# Fitting a helix and a strand to a DUF3108 protein

A lone histidine sits among the strands of this binding site, in the company of oily side chains: methionine, isoleucine and phenylalanine. The target is a bacterial DUF3108 domain-containing protein, and the design facing it is a 71-residue minibinder.

Target sequence: MDAIKFSLALVLLFSNSNFMDILKFENLLGKHVSTAKDFTGCDFNGNNIQGKNFTMNIYTNDELINKYFYGMKYNFITILTDDQEIIQSITIHFYELINREFYDTFNKDYGKPDHIQVVENRRTVSESFGKGFFQHLKKSTFDLREGTFEENPLYIIWKRKHFQIKAFLRQQNMSEITFSISAD

Starting binder: MEDDADYDLEKLLRAIFSAAELRQLRAILGDDVVVFLLREIERRGPDGVTVTIGDHTFRITPEDVARFRRR

Backbone model:
Amino acid sequence: MDAIKFSLALVLLFSNSNFMDILKFENLLGKHVSTAKDFTGCDFNGNNIQGKNFTMNIYTNDELINKYFYGMKYNFITILTDDQEIIQSITIHFYELINREFYDTFNKDYGKPDHIQVVENRRTVSESFGKGFFQHLKKSTFDLREGTFEENPLYIIWKRKHFQIKAFLRQQNMSEITFSISAD
Amino acid sequence: MEDDADYDLEKLLRAIFSAAELRQLRAILGDDVVVFLLREIERRGPDGVTVTIGDHTFRITPEDVARFRRR
């Protein structure tokens, strides 16, 4: 085999290898948690919350091969399984709210969201003041309406045939993206 | 819609974990993951849960969760 043909074959192998590292979290749903090894890069996960009917596996950014999701650095990823270790949901937890660039890039892959839910009204359900070292405690509920990404939504929902994606954009300037088998 | 509540997270964490355990968890996981743990224990743990972090295992009993929820 001449050197030119060998060099071309080598370039194609490297190119395909790097391109095949793009994560498709929806493809992990309904599979045994052991299939997540390809994205986690480790055979053992030592961080979990285990209950009677579920396990919540916790992967910090430092433990994972891929440090970014759609151009944004995430804080940690959680994988919820049932008692048969079958993946029910995967959540990516960010340090900050997703931005317009993330939203536009994400929609190129997943399409237009079905719902963009913006806070219309906030109602305080309970309020208390702590003693000594306690802080003020406040509990609220929200009335939601359809809106736009520019209106700083609380939730964005993509409903698809076999999975749902839900973005939760919390008041503490953090966001979560959840891929799940069933719609909430 | 789900309720969104502001808690004194240090006090809530101390209801479940000792100061030494909290320092360990924070050193291994970081503060944001520890806050996530607390919320998931409250939400999913009324029947009790086992939390495993590295080589350390913490058993959270139904009684622990019940005391936490009453605060």
């Amino acid at each position: 085999m001449d050197a030119i043909k060998f060099s071309l074959a080598l370039v194609l192998l490297f190119s395909n290898s790097n391109f095949m590292d793009i994560l498709k979290f929806e493809n992990l749903l309904g599979k045994h948690v052991s299939t997540a090894k390809d994205f986690t890069g480790c055979d053992f996960n030592g961080n979990n919350i285990q209950g009677k009917n579920f396990t919540m596996n916790i992967y910090t950014n430092d433990e994972l091969i891929n440090k970014y999701f759609y151009g944004m650095k995430y804080n940690f990823i959680t994988i919820l399984t049932d008692d048969q270790e079958i993946i029910q949901s995967i959540t990516i937890h960010f340090y900050e709210l997703i931005n317009r660039e993330f939203y536009d890039t994400f929609n190129k892959d997943y399409g237009k969201p079905d719902h963009i839910q913006v806070v219309e009204n906030r109602r305080t359900v309970s309020e208390s003041f702590g003693k000594g070292f306690f802080q003020h405690l406040k509990k609220s509920t929200f009335d939601l309406r359809e809106g736009t990404f520019e209106e700083n939504p609380l939730y964005i929902i993509w409903k698809r045939k076999h999975f749902q994606i839900k973005a939760f954009l919390r008041q503490q300037n953090m966001s979560e993206i959840t891929f799940s088998i069933s719609a909430d | 819609m789900e309720d969104d509540a502001d808690y004194d997270l240090e006090k809530l964490l101390r209801a479940i974990f000792s100061a030494a355990e909290l320092r360990q968890l924070r050193a291994i996981l970081g503060d944001d993951v520890v806050v996530f743990l607390l919320r998931e224990i409250e939400r999913r743990g009324p029947d009790g849960v086992t939390v495993t972090i590295g080589d350390h295992t913490f058993r959270i009993t139904p009684e622990d969760v019940a005391r936490f929820r009453r605060r």

All structures here, and the effect of every sequence change, come from computational prediction rather than measurement.

At the start, the binder's helix 3 sets F36 against the target's histidine, H93, and its neighbors M56, I58, F76 and T78. The binder's strand 1 makes backbone hydrogen bonds with target N48 and Q50. Each trial mutates the current lead, the best binder so far.

## Helix 3 and its surroundings

Trial 1 compares a variant carrying K11->Y, F36->I and I53->N with the starting design. Its predicted binding is far worse. Originally, binder K11 in helix 1 has no stable contact, F36 covers the histidine patch, and I53 in strand 1 touches target N47. The variant cannot be placed reliably on the target. Losing the aromatic ring is a plausible cause, but the three mutations cannot be separated.

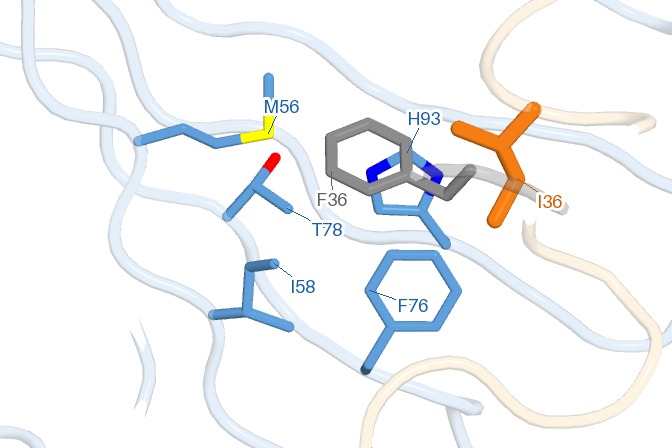
F36->I, with the old side chain in gray, the new one in orange, and target M56, I58, F76, T78 and H93 in blue. Only one of the repeated predictions is pictured each time, with dashes for its possible hydrogen bonds; the text follows the consensus of the predictions, so the two can differ.

What V34->L does in trial 2, basically, is boost predicted binding. Neither side chain at this helix 3 position holds a target contact, so the larger leucine probably acts indirectly. The binder repositions: its L38 and E42 reach target F134, while its L37 leaves target I58. This variant becomes the current lead.

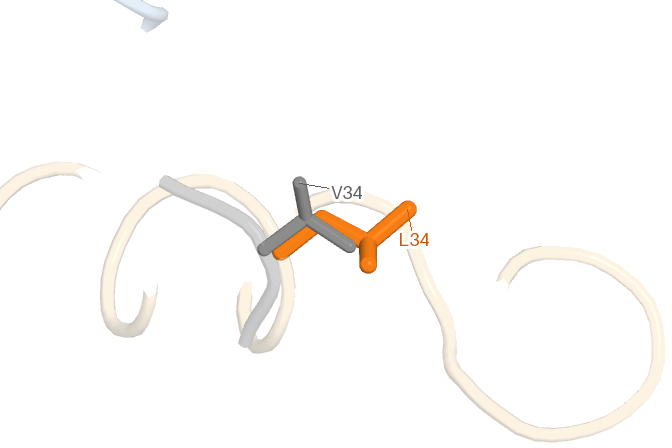
V34->L, with no target residue close enough to be drawn.

Carrying R44->I in trial 3, the design is expected to bind far more weakly than the current lead. The helix 3 arginine lies against target F54 and L80, and isoleucine keeps neither contact. The binder moves, gaining contacts through its N-terminus but parting its L38 from target F134. Arginine's long hydrocarbon stem may offer reach that a short, branched side chain lacks.

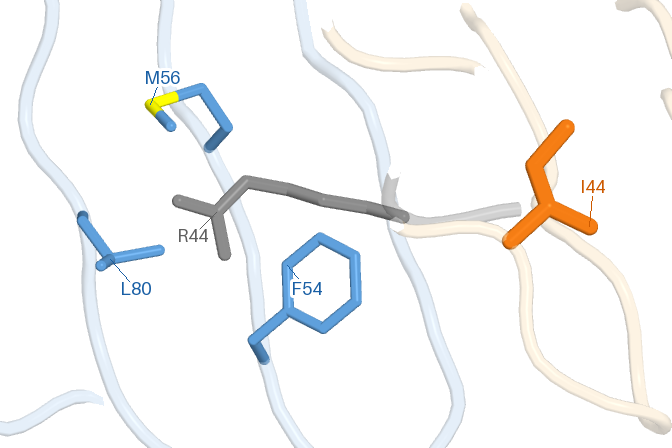
R44->I beside target F54, M56 and L80.

In trial 4 it is L38->Y that is evaluated, and the prediction is looser binding. The leucine rests on target F134, whereas tyrosine finds no lasting partner, and binder E42 loses that phenylalanine too. A bulkier, more polar ring may fit this part of helix 3 poorly.

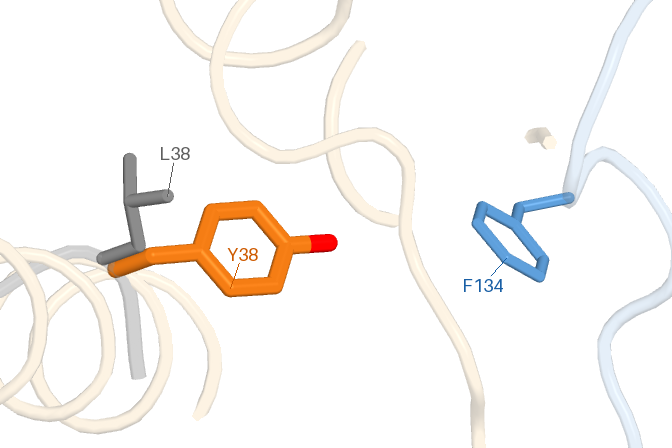
L38->Y near target F134.

Trial 5 weighs L9->V, L38->H and F68->H against the current lead, and modelled binding comes out worse. Binder position 9 in helix 1 stays out of contact. Position 38 again loses target F134, while position 68 in helix 4 still meets it, now with a more polar ring. Weaker hydrophobic packing could explain the combined result.

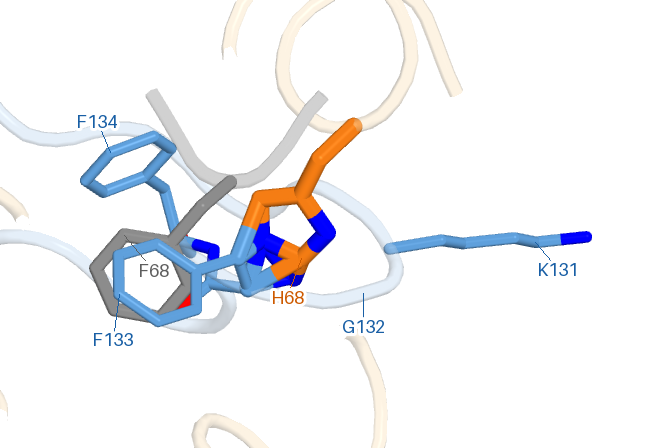
F68->H with target K131, G132, F133 and F134, the old binder laid onto the new pose.

## Strand 1, helix 3 and the flanking loops

Together, A5->V, R39->F and I53->L reduce predicted binding in trial 6. The new loop valine reaches target L137, and leucine keeps the strand's contact with target N47. On helix 3, R39 sits near the target's like-charged R170 but also forms a salt bridge with its E176. Phenylalanine trades both for target F134. The lost bridge may outweigh the added packing, though no mutation is isolated.

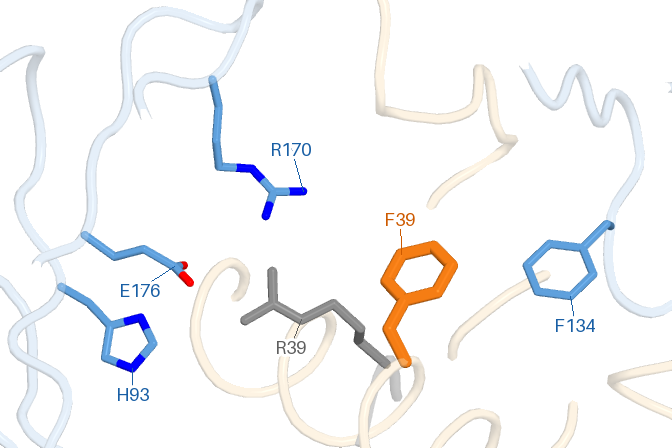
R39->F among target H93, F134, R170 and E176.

With D4->N and V51->T, the trial 7 design is predicted to be a far weaker binder. Loop position 4 has no persistent contact in either the current lead or the variant. In strand 1, V51 sits against target I49, while threonine only grazes target N48 and I49. Other contacts rearrange too, but swapping a methyl for a hydroxyl beside an oily partner is a likely cost.

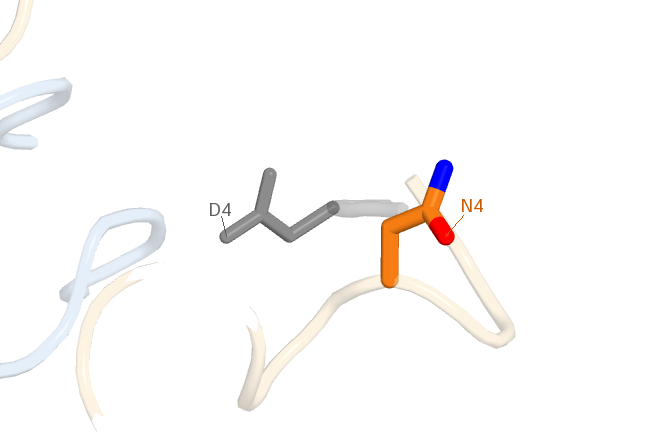
D4->N, the old binder laid onto the new pose, with no target residue near enough to draw.

Trial 8 tests D32->W alone, and the result is far looser computed binding. The helix 3 aspartate hydrogen-bonds to target N75. Tryptophan gives that up to lean on target M174, and binder L38 and E42 both lose target F134. This spot seems to suit a small polar group better than a large ring.

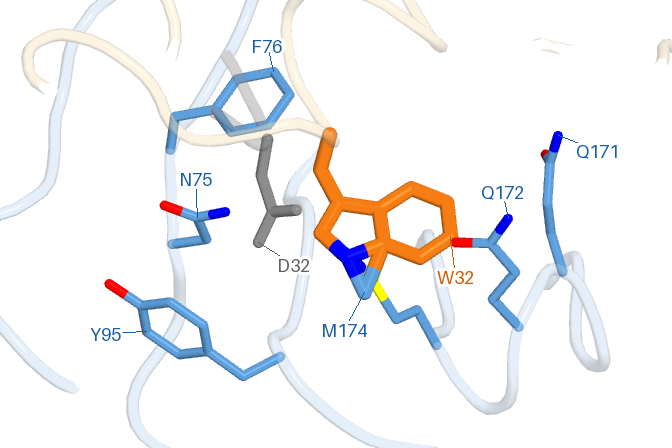
D32->W with target N75, F76, Y95, Q171, Q172 and M174.

In trial 9, the I28->R and T52->N variant is set against the current lead, and its predicted binding is better. Position 28 in helix 2 holds no target contact before or after. In strand 1, N52 keeps the backbone hydrogen bond to target N48 and adds another hydrogen bond and packing with the same residue. Amides can both donate and accept hydrogen bonds, which makes this pairing an appealing explanation, although R28 could contribute indirectly. Both mutations join L34 in the current lead.

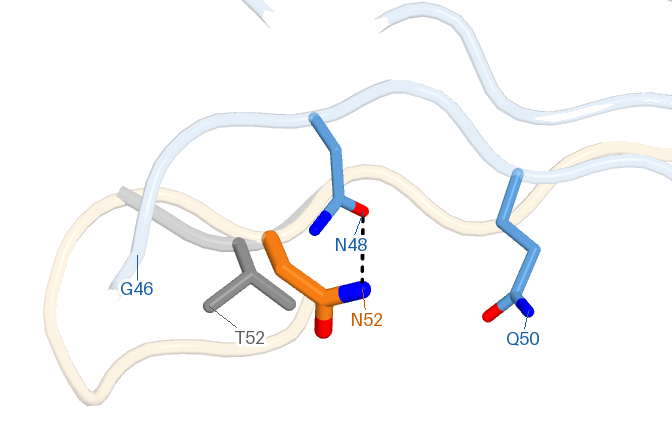
T52->N facing target G46, N48 and Q50.

What T50->H and R71->Y do in trial 10 is leave predicted binding about where it was. Binder position 50 bonds to target Q50 through its backbone, which histidine does as readily as threonine. The binder's C-terminal residue exchanges a faint contact with target F129 for one with target Q135. Neither mutation is kept.

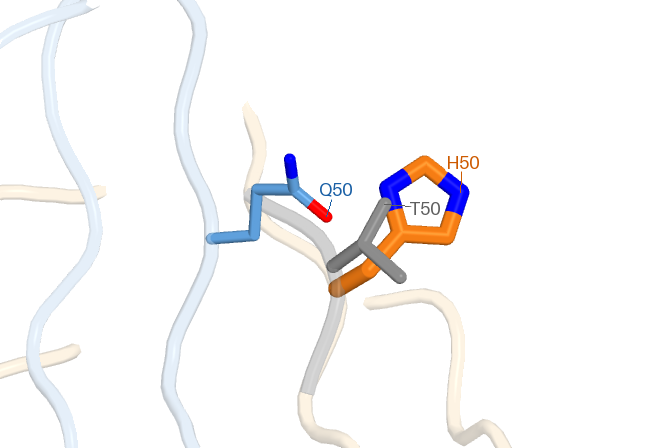
T50->H next to target Q50.

Carrying M1->Q and D32->Q, the trial 11 binder is expected to be weaker than the current lead. Its N-terminus loses a glancing contact with target R122. Its Q32 still hydrogen-bonds to target N75 and also reaches target M174, but the binder moves and its F68 leaves target F134. Preserving the hydrogen bond is apparently not enough.

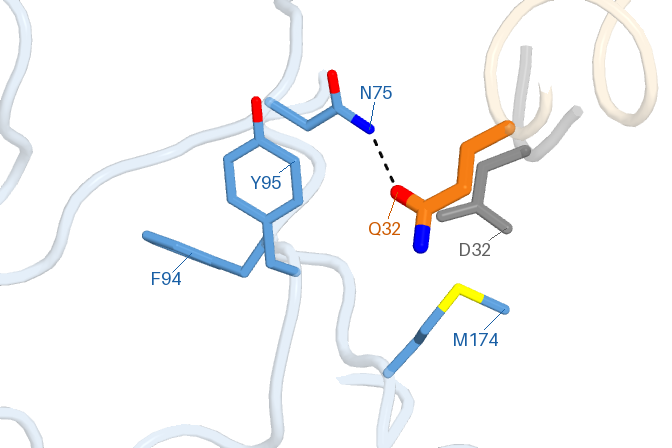
D32->Q with target N75, F94, Y95 and M174.

Trial 12 evaluates M1->Q, E42->D and R44->F, and modelled binding is far looser. Binder Q1 merely brushes target Q171. On helix 3, the shorter D42 loses target F134, and F44 meets target I49 in place of F54 and L80. This echoes trial 3, suggesting that hydrophobicity alone cannot replace the arginine, though the blame may be shared.

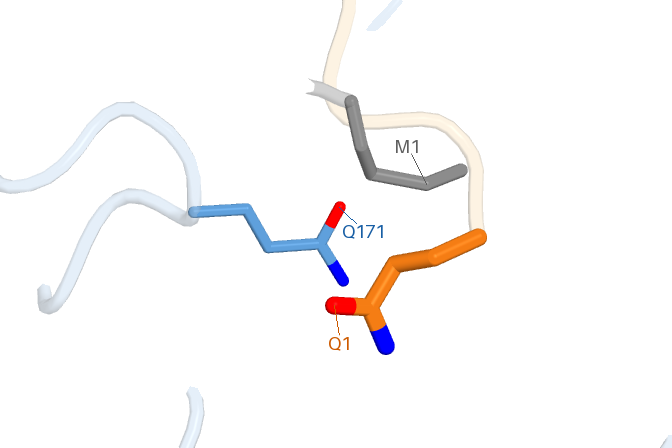
M1->Q near target Q171, the old binder laid onto the new pose.

## Helix 3 against the target's sheet

The combined effect of S18->T, G30->S and L37->I in trial 13 is to improve predicted binding. In the binder's loops, position 18 remains out of contact and S30 now skims target N75. On helix 3, leucine touches only target I49, while isoleucine spans target I49 and I58. Its different branching may fit this oily surface better, although the gain belongs to the trio and comes despite binder F68 leaving target F134. All three mutations enter the current lead.

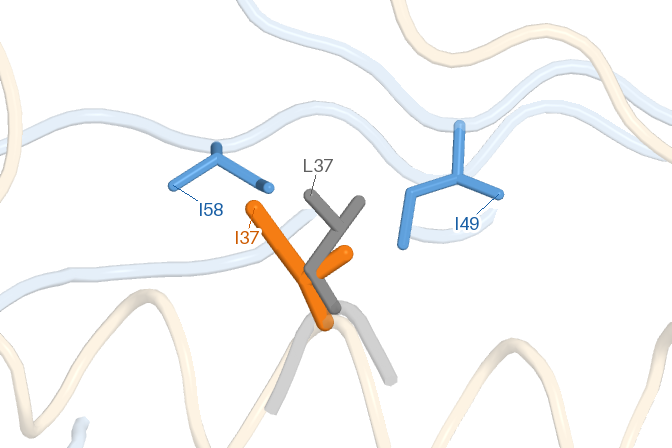
L37->I beside target I49 and I58.

Trial 14 compares F36->W, R44->P and R67->I with this current lead, and binding is predicted to be worse. Tryptophan retains the phenylalanine's partners and adds target I49. Proline loses target F54 and L80 and may disturb helix 3, while I67 in helix 4 drops a marginal contact with target K131. New contacts elsewhere, including some with target F133, do not appear to compensate. Tryptophan's own effect remains unknown.

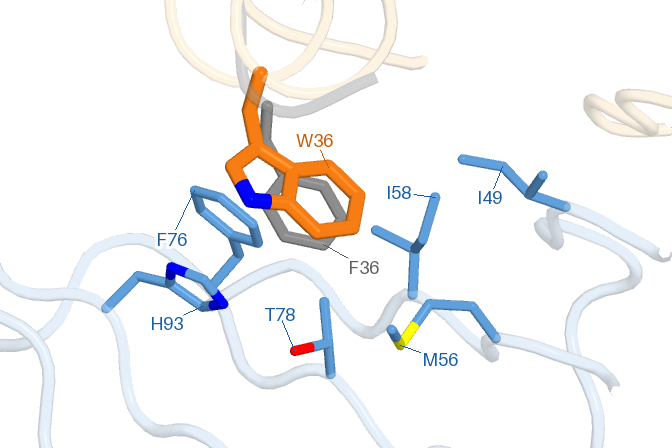
F36->W over target I49, M56, I58, F76, T78 and H93.

With F36->Y, R39->Q and R67->W, the trial 15 design is a weaker binder by prediction. Tyrosine covers the same patch as phenylalanine, glutamine removes the like-charge pairing with target R170 and meets target F134, and tryptophan loses the light touch on target K131. These contacts do not explain the decline. One possibility is that tyrosine's hydroxyl is costly to bury.

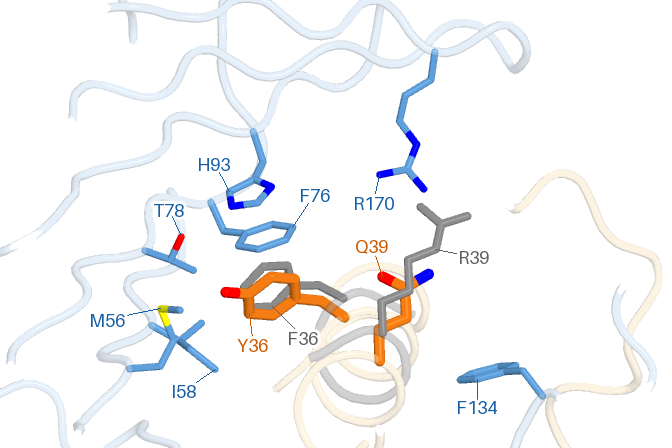
F36->Y and R39->Q with target M56, I58, F76, T78, H93, F134 and R170.

In trial 16 it is F36->H that is tested, and computed binding is looser. Histidine keeps target F76 and T78 but loses M56, I58 and H93, although binder E40 picks up target M56. As a single mutation, this is the cleanest evidence that the patch favors phenylalanine over a smaller, more polar ring.

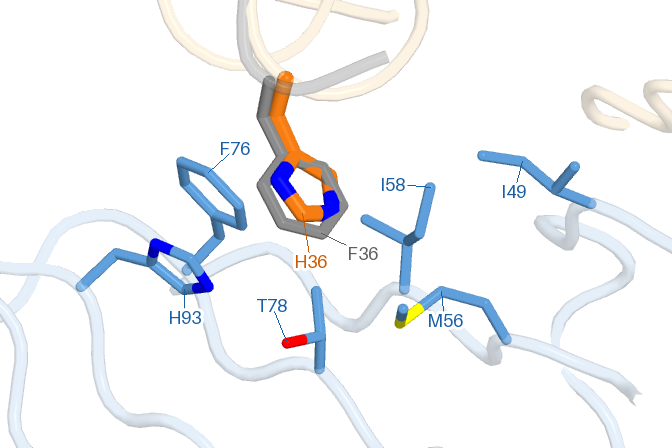
F36->H among target I49, M56, I58, F76, T78 and H93.

Trial 17 sets D32->E, R39->E and R44->Q against the current lead, and predicted binding is worse. Binder E39 turns the like-charge pairing with target R170 into a salt bridge. However, the longer E32 loses the hydrogen bond to target N75, and Q44 keeps target F54 but not L80. Those losses may mask any benefit of the charge reversal.

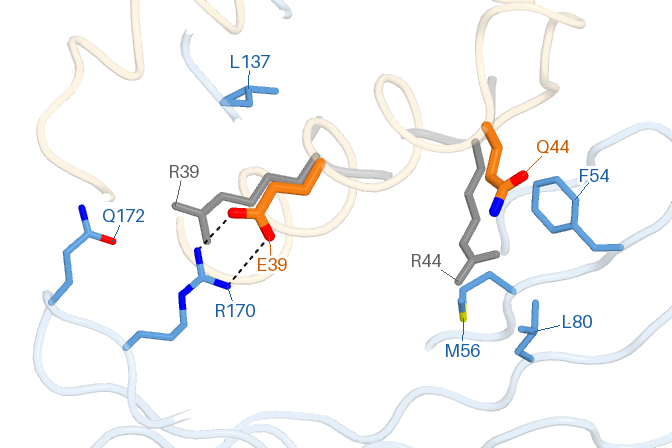
R39->E and R44->Q with target F54, M56, L80, L137, R170 and Q172.

## The whole interface

The best design overall comes from trial 13 and carries S18->T, I28->R, G30->S, V34->L, L37->I and T52->N. Its predicted binding is far better than the starting design's, and its interface is modelled with confidence.

Final binder: MEDDADYDLEKLLRAIFTAAELRQLRARLSDDVLVFILREIERRGPDGVTVNIGDHTFRITPEDVARFRRR

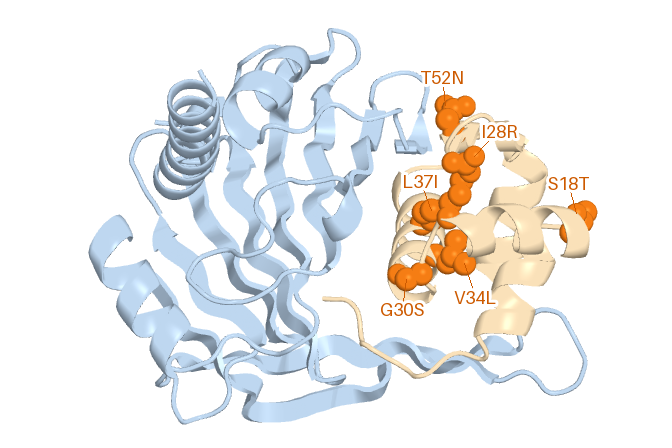
The final complex, with the target in pale blue, the binder in pale orange, and side chains that differ from the start as orange spheres.

The predictions favor a binder that joins a hydrophobic helix face to a paired strand. On helix 3, that means phenylalanine at 36 for the patch around target H93, a short aspartate at 32 for target N75, and a long arginine at 44 for target F54 and L80. Leucine is favored at 34 and 38, though neither holds a target contact in the final model. Isoleucine at 37 spans target I49 and I58, with support only from a combined trial.

On strand 1, the favored design pairs the backbone of positions 50 and 52 with target Q50 and N48, offers nonpolar V51 to target I49, and presents the N52 amide to target N48. The side chain at binder position 50 appears more tolerant.

The predictions argue against a small polar ring at binder position 36, bulk at 32, polar rings at 38 and replacing the arginine at 44. Less directly, they also disfavor a hydroxyl at 51, and new contacts gained at the expense of these anchors.